# Substitutions in a minibinder against FMN-dependent NADH-azoreductase 1

The target was FMN-dependent NADH-azoreductase 1 from Cyanophyceae, possibly a single domain of it.

Target sequence: MIDEFLAAQVCVFGIPMYNYGVPANFKAYIDQIVRVGRTFAVTANGYEGLVTDDKKILVITTRGGSYKNSPLDFQEPYLKAIFELIGVTDVSFIHAENLAMGDEARQQSLSQARQVIQQFIATFAAS

Starting binder sequence: NPNRRPLPIVIILFLEVDEDDPDRREKDEVLIELILDFLETLDNDDIVVKVKFRVNRRDDGDDEEEEEEELKFPNGLPITFVYFDQ

Co-folded model of the target and the binder:
Amino acid sequence: MIDEFLAAQVCVFGIPMYNYGVPANFKAYIDQIVRVGRTFAVTANGYEGLVTDDKKILVITTRGGSYKNSPLDFQEPYLKAIFELIGVTDVSFIHAENLAMGDEARQQSLSQARQVIQQFIATFAAS
Amino acid sequence: NPNRRPLPIVIILFLEVDEDDPDRREKDEVLIELILDFLETLDNDDIVVKVKFRVNRRDDGDDEEEEEEELKFPNGLPITFVYFDQ
Repeated sequence: MIDEFLAAQVCVFGIPMYNYGVPANFKAYIDQIVRVGRTFAVTANGYEGLVTDDKKILVITTRGGSYKNSPLDFQEPYLKAIFELIGVTDVSFIHAENLAMGDEARQQSLSQARQVIQQFIATFAAS
Repeated sequence: NPNRRPLPIVIILFLEVDEDDPDRREKDEVLIELILDFLETLDNDDIVVKVKFRVNRRDDGDDEEEEEEELKFPNGLPITFVYFDQ
């Protein structure tokens, strides 16, 4: 699990919002990969990330309402903090929101998410 | 090092399937749909997708099964079977 994470250049995580946060099995995954001496170190300057060099993380998250940039979004700040702890700063988010807010809002959100997916793939599919 | 492999892409979905929770079902189904679209756009047959999920099957048991499945394009998604087999 941790070796697979370390070996990947691009990690894509599908993370639905459950109860304002991450799924329980995602927290279990995080606890397996965030390890002193493997993904971060304790130094005289505090914690320093050991996951270096070209790692990109894409988080695709789904939500019934609209929580982006809201104090009720406990997902995104947590994810940014955890990935920063291990040294990963190239973290992108695709938010598919408003899935329970009626057909027009839902379809507009899905259309936007699909466009961002295409743009993300274009950034690393080019030779 | 001539044996250096290409840098791989890892795709992992984190789902907790609950057939009695329509809010979770909607979020999980849309996520699966978006990942399928990602795989079709990626144009790369060597990508392996892992789906980590629990399945609550409504038999009053306290135990949930955590499963991990590998998904290869174009072989479809076992998770779609769980949601659409009703």

All structures and effects described here were computed, and none was confirmed by experiment.

## 1. Binder positions 16, 28 and 38

Tyrosine in place of Glu16, leucine in place of Asp28 and tyrosine in place of Phe38 were together predicted to be tolerated. The binder shifted, and positions 16 and 28 both lost hydrogen bonds to target Tyr18, while Tyr16 formed a backbone bond with target Gly14. Tyr38 kept the phenylalanine's hydrophobic neighbours. The starting design remained the parent.

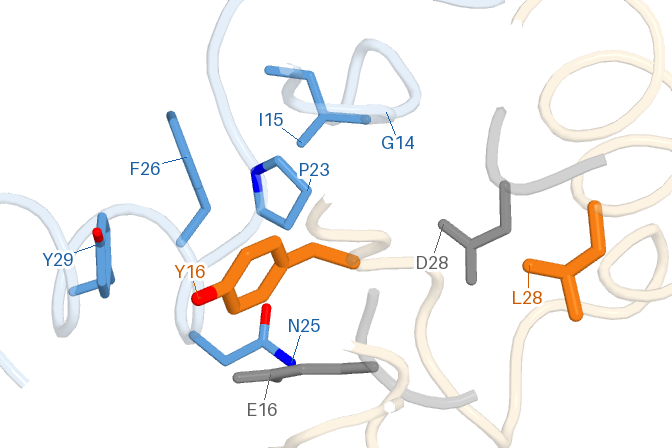
Tyrosine in place of Glu16 and leucine in place of Asp28 near target Gly14, Asn25 and Phe26, with the old binder overlaid on the new pose, old side chains gray, new ones orange and target residues blue. Dashes in these pictures mark polar contacts in a single prediction; the text counts only contacts that most of the models share.

## 2. Binder positions 14, 15 and 34

Tyrosine in place of both Phe14 and Leu15, with alanine in place of Leu34, was predicted to be severely damaging. Position 14 lost target Phe13, and position 15 its backbone hydrogen bond to target Asn25. Leu34 had nestled among target Ile60, Leu110, Ala113 and Ile117, which alanine hardly reached. An unfilled hollow may have contributed, but no substitution was isolated.

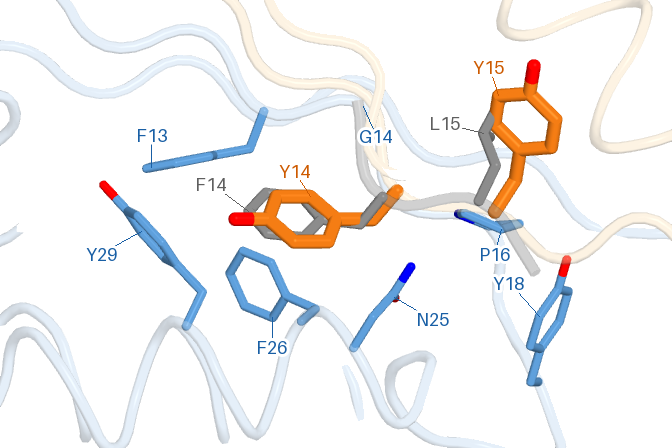
Tyrosine in place of Phe14 and Leu15, with target Phe13, Pro16, Asn25, Phe26 and Tyr29.

## 3. Binder position 37

Serine in place of Asp37 was predicted to be advantageous. It exchanged a salt bridge with target Arg114 for simple contact, which alone did not explain the gain. Changes elsewhere may have helped: binder Phe14 reached target Pro23, binder Val30 reached target Leu110, and binder Lys52 paired with target Glu4. This design became the parent.

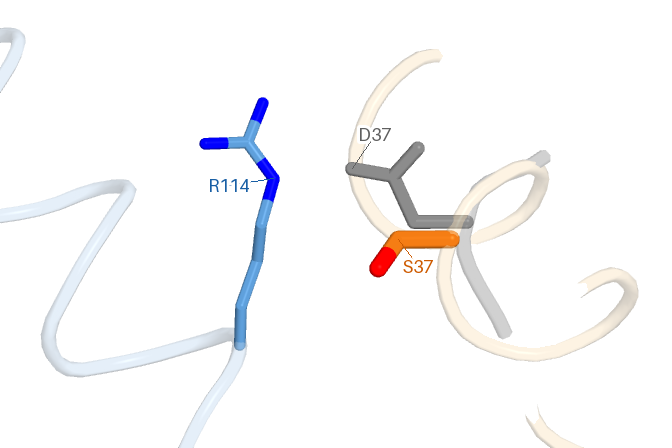
Serine in place of Asp37, beside target Arg114.

## 4. Binder positions 16, 35 and 56

The round combining valine in place of Glu16, methionine in place of Ile35 and tyrosine in place of Asn56 was predicted to be damaging. Met35 settled against target Val12, Gly14 and Ile60, and Tyr56 against target Asn25. Val16, however, lost the hydrogen bonds to target Tyr18 and Ala24, possibly outweighing the added packing.

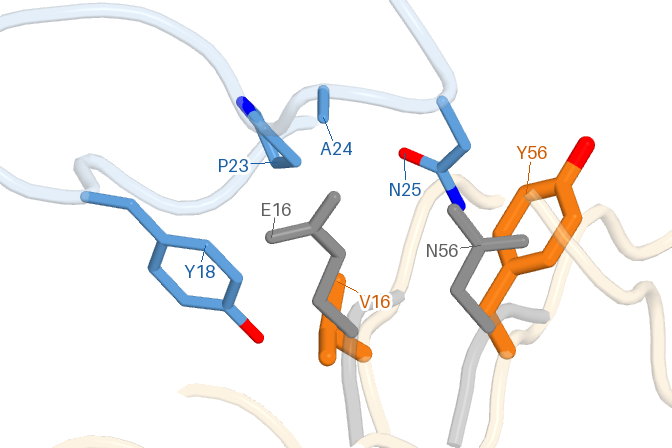
Valine in place of Glu16 and tyrosine in place of Asn56, with target Tyr18, Pro23, Ala24 and Asn25.

## 5. Binder position 13

For phenylalanine in place of Leu13, the predicted effect was severely damaging. Both residues only grazed target Gly14, so the contacts offered no explanation. The ring may have been hard to accommodate within the binder itself.

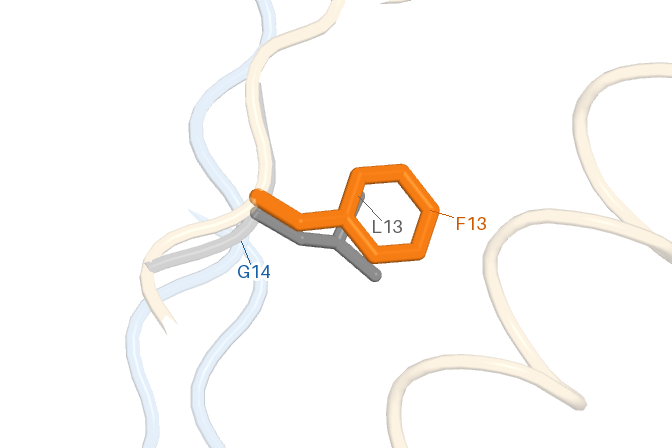
Phenylalanine in place of Leu13, near target Gly14.

## 6. Binder position 56

Arginine in place of Asn56 was predicted to be tolerated. Asparagine had brushed target Asn25, and arginine came only marginally into contact with that residue and target Ala24, suggesting a peripheral position. The parent was retained.

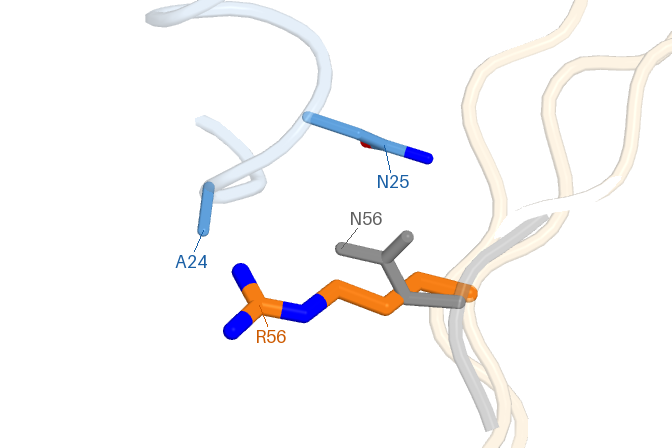
Arginine in place of Asn56, near target Ala24 and Asn25.

## 7. Binder positions 8, 28 and 30

With glutamine in place of Pro8, leucine in place of Asp28 and isoleucine in place of Val30, the prediction was essentially unchanged. Gln8 preserved backbone pairing with target Gln9 and Val10, and Ile30 kept valine's contacts with target Thr62, Leu99 and Leu110. Leu28 again gave up the hydrogen bond to target Tyr18, which therefore appeared dispensable. The parent stayed the same.

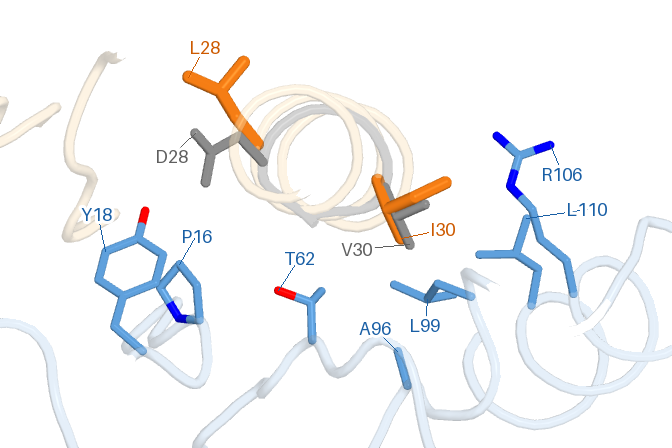
Isoleucine in place of Val30 and leucine in place of Asp28, with target Tyr18, Thr62, Leu99 and Leu110.

## 8. Binder position 11

Proline in place of Ile11 was predicted to be severely damaging. Isoleucine had rested against target Val12, whereas proline scarcely met it. The position lay midway along the binder's first strand, flanked by residues that paired with the target's backbone. Proline, which has no amide hydrogen and restricts backbone geometry, probably strained that strand.

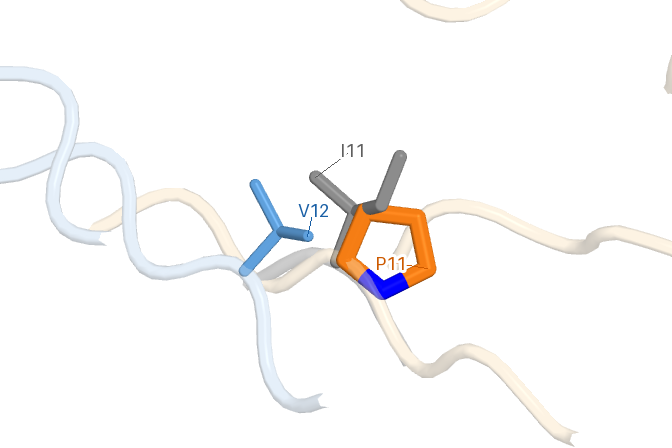
Proline in place of Ile11, beside target Val12.

## 9. Binder positions 14, 15 and 16

Threonine in place of Phe14, glutamate in place of Leu15 and valine in place of Glu16 together proved severely damaging in the prediction. Position 14 lost its backbone bond with target Gly14 and its contacts with target Phe13, Pro23, Asn25, Phe26 and Tyr29. Glu15 moved from target Pro16 to Pro23, and Val16 had no lasting partner. The strand's end seemed largely to have let go.

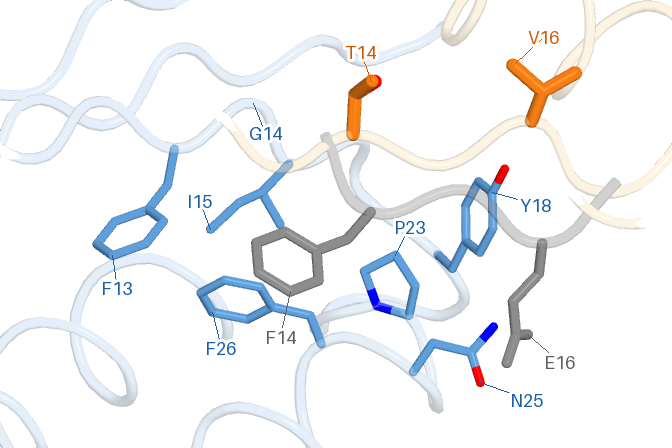
Threonine in place of Phe14 and valine in place of Glu16, with target Phe13, Gly14, Tyr18 and Phe26.

## 10. Binder position 52

Arginine in place of Lys52 was predicted to be damaging. Although the charge was conserved, the salt bridge to target Glu4 disappeared. Arginine instead lay against target Met1 and made a backbone hydrogen bond to target Asn25. Contacts made by binder Pro8, Phe14 and Thr41 were also lost, so the cost may have extended beyond the ion pair.

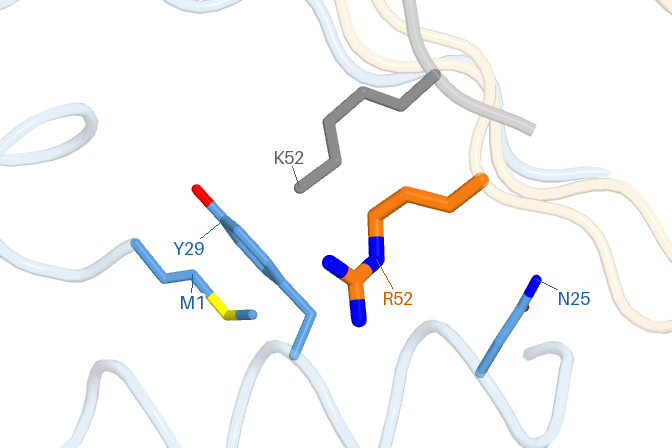
Arginine in place of Lys52 with target Met1, Asn25 and Tyr29, the old binder overlaid on the new pose.

## 11. Binder positions 9, 16 and 42

This round put histidine in place of Ile9, glutamine in place of Glu16 and aspartate in place of Leu42, a combination predicted to be severely damaging. Ile9 and Leu42 had both covered target Phe124, and Leu42 also target Ile121. Their polar replacements left this hydrophobic patch, although His9 gained backbone bonds. Gln16 lost the hydrogen bonds to target Tyr18 and Ala24. Either loss could have contributed.

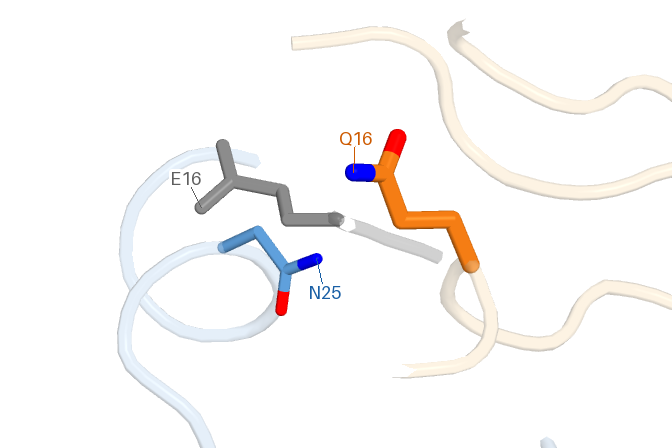
Glutamine in place of Glu16 near target Asn25, the old binder overlaid on the new pose.

## 12. Binder position 24

Serine in place of Arg24 was predicted to be tolerated. The short side chain still met target Tyr18, so arginine's length and charge seemed unnecessary. Binder Asp28 lost its hydrogen bond to that tyrosine, while binder Lys27 moved against it. The parent was kept.

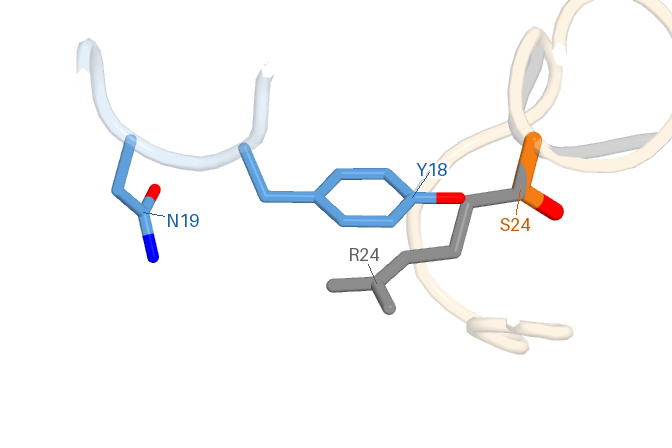
Serine in place of Arg24, with target Tyr18 and Asn19.

## 13. Binder positions 8, 10 and 31

Isoleucine in place of both Pro8 and Val10, with threonine in place of Leu31, was predicted to be advantageous. Ile8 added a backbone hydrogen bond to target Gln9, and Ile10 extended its reach to target Cys11. Thr31 stayed against target Gly14 and Pro16, lost target Ile60 and hydrogen-bonded to target Thr62.

Isoleucine suits strands, and threonine offered a hydroxyl to a polar neighbour, but their contributions could not be separated. Glutamine at position 8 had made the same added bond in round 7 without a net gain. This design, which retained Ser37, became the parent.

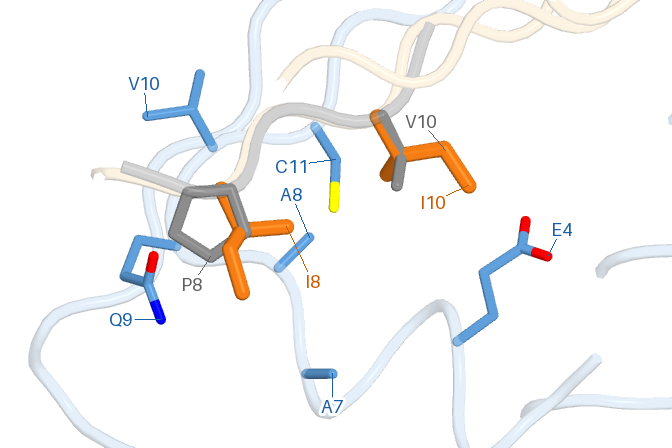
Isoleucine in place of Pro8 and Val10, with target Glu4, Ala8, Gln9, Val10 and Cys11.

## 14. Binder positions 14, 16 and 26

For tyrosine in place of Phe14, phenylalanine in place of Glu16 and tyrosine in place of Glu26, the predicted result was severely damaging. Tyr14 kept all of phenylalanine's contacts, though its hydroxyl may have suited the largely aromatic pocket poorly. Phe16 held target Tyr18 but lost target Pro23, Ala24 and Asn25. Tyr26 gave up a salt bridge with target Arg106 and lay along target Gly64, Leu99 and Ala100. No single cause could be assigned.

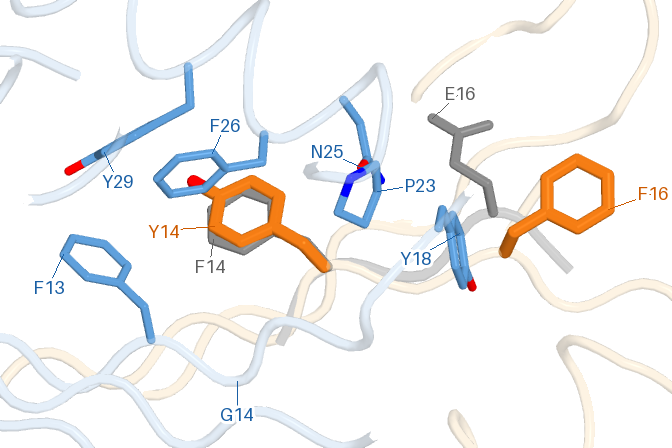
Tyrosine in place of Phe14 and phenylalanine in place of Glu16, with target Phe13, Tyr18, Pro23, Phe26 and Tyr29.

## 15. Binder position 50

Leucine in place of Lys50 was predicted to be tolerated. It stayed in contact with target Glu4 without the salt bridge, perhaps at little cost because binder Lys52 still paired with that glutamate. The parent did not change.

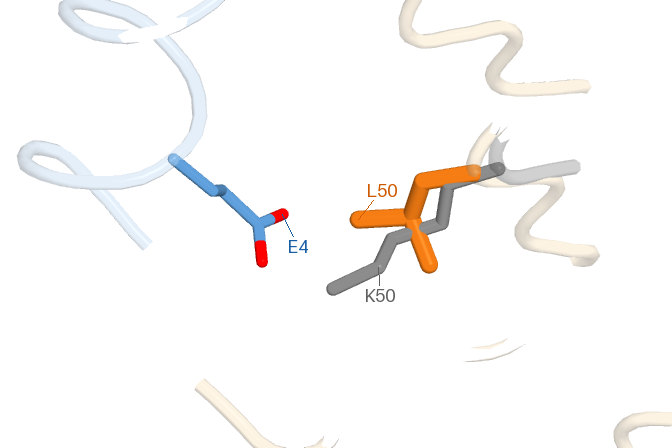
Leucine in place of Lys50, beside target Glu4.

## 16. Binder position 14

Threonine in place of Phe14, this time alone, was predicted to be damaging. It kept the backbone bond with target Gly14 and contact with target Asn25 and Phe26, but fell short of target Phe13, Pro23 and Tyr29. Binder Glu16 also lost target Asn25. The phenyl ring probably filled this pocket and steadied its neighbour.

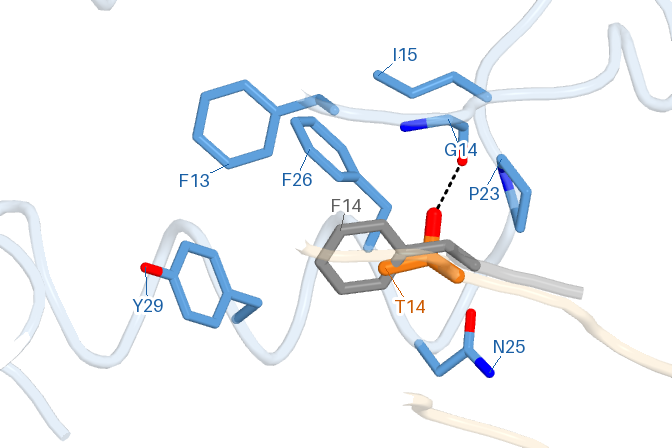
Threonine in place of Phe14, with target Phe13, Pro23, Asn25, Phe26 and Tyr29.

## 17. Binder positions 8, 26 and 33

Tyrosine in place of Ile8, tryptophan in place of Glu26 and glutamine in place of Glu33 were jointly predicted to be neutral. Tyr8 kept the backbone bonds and also reached target Ala7. Both glutamates' salt bridges to target Arg106 were lost, though Trp26 lay against the arginine. These ion pairs appeared replaceable, at least in this combination, and the parent was retained.

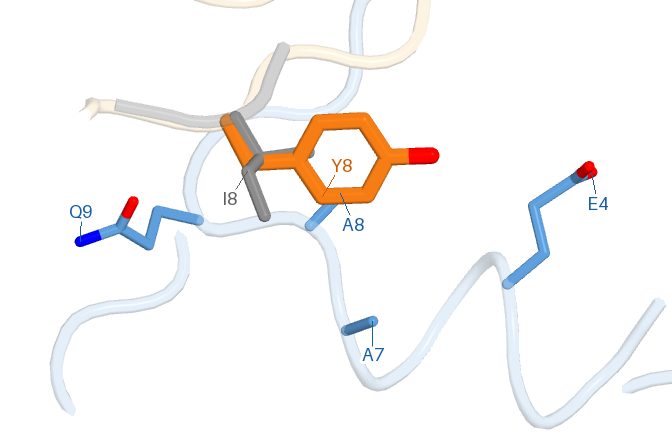
Tyrosine in place of Ile8, with target Glu4, Ala7, Ala8 and Gln9.

## 18. Binder position 34

Tryptophan in place of Leu34 was predicted to be severely damaging. It kept leucine's partners and added target Ile94 and Ala96, but binder Leu13, Val30 and Phe38 lost target Gly14, Leu110 and Leu58, respectively. The bulky ring probably wedged the binder's helix out of its close fit.

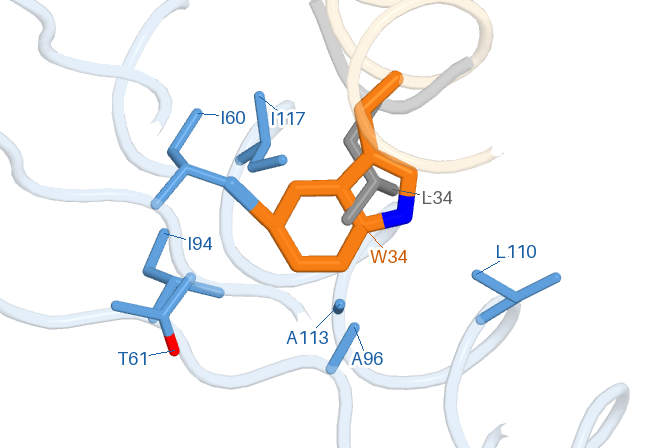
Tryptophan in place of Leu34, with target Ile60, Ile94, Ala96, Leu110, Ala113 and Ile117.

## Final design and the target's preferences

The best design came from round 13 and carried Ile8, Ile10, Thr31 and Ser37. It was predicted to be far better than the starting design, with a confidently modelled interface.

Final binder sequence: NPNRRPLIIIIILFLEVDEDDPDRREKDEVTIELILSFLETLDNDDIVVKVKFRVNRRDDGDDEEEEEEELKFPNGLPITFVYFDQ

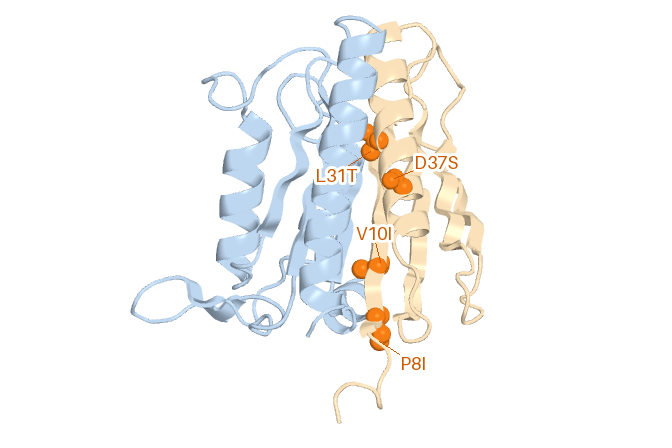
The whole final complex, with the target pale blue, the binder pale orange and side chains that differ from the start as orange spheres.

The predictions favoured a binder strand, spanning positions 8 to 14, that paired with the target's backbone from Gln9 to Gly14. Isoleucine suited positions 8 to 12, and Leu13 was preferred to phenylalanine. Phe14 was favoured in the pocket lined by target Phe13, Pro23, Phe26 and Tyr29, and every design that replaced it fared worse. Glu16 supplied hydrogen bonds near target Tyr18 and Asn25, although it was never varied alone and one design with tyrosine there was tolerated.

Along the binder's helix, the predictions favoured a medium-sized aliphatic residue at 34, with an aromatic at 38 and leucine at 42 covering target Ile117, Phe120, Ile121 and Phe124. Serine was preferred to aspartate at 37, and threonine fitted at 31 beside target Thr62. On the second strand, lysine was preferred to arginine at 52, opposite target Glu4. Binder positions 24, 28, 50 and 56 were permissive, and several salt bridges seemed dispensable.

The predictions argued against proline at 11, added bulk at 13 or 34 and a small residue at 14. From combined substitutions only, they also cautioned against tyrosine at 14, alanine at 34 and polar residues at 9 and 42.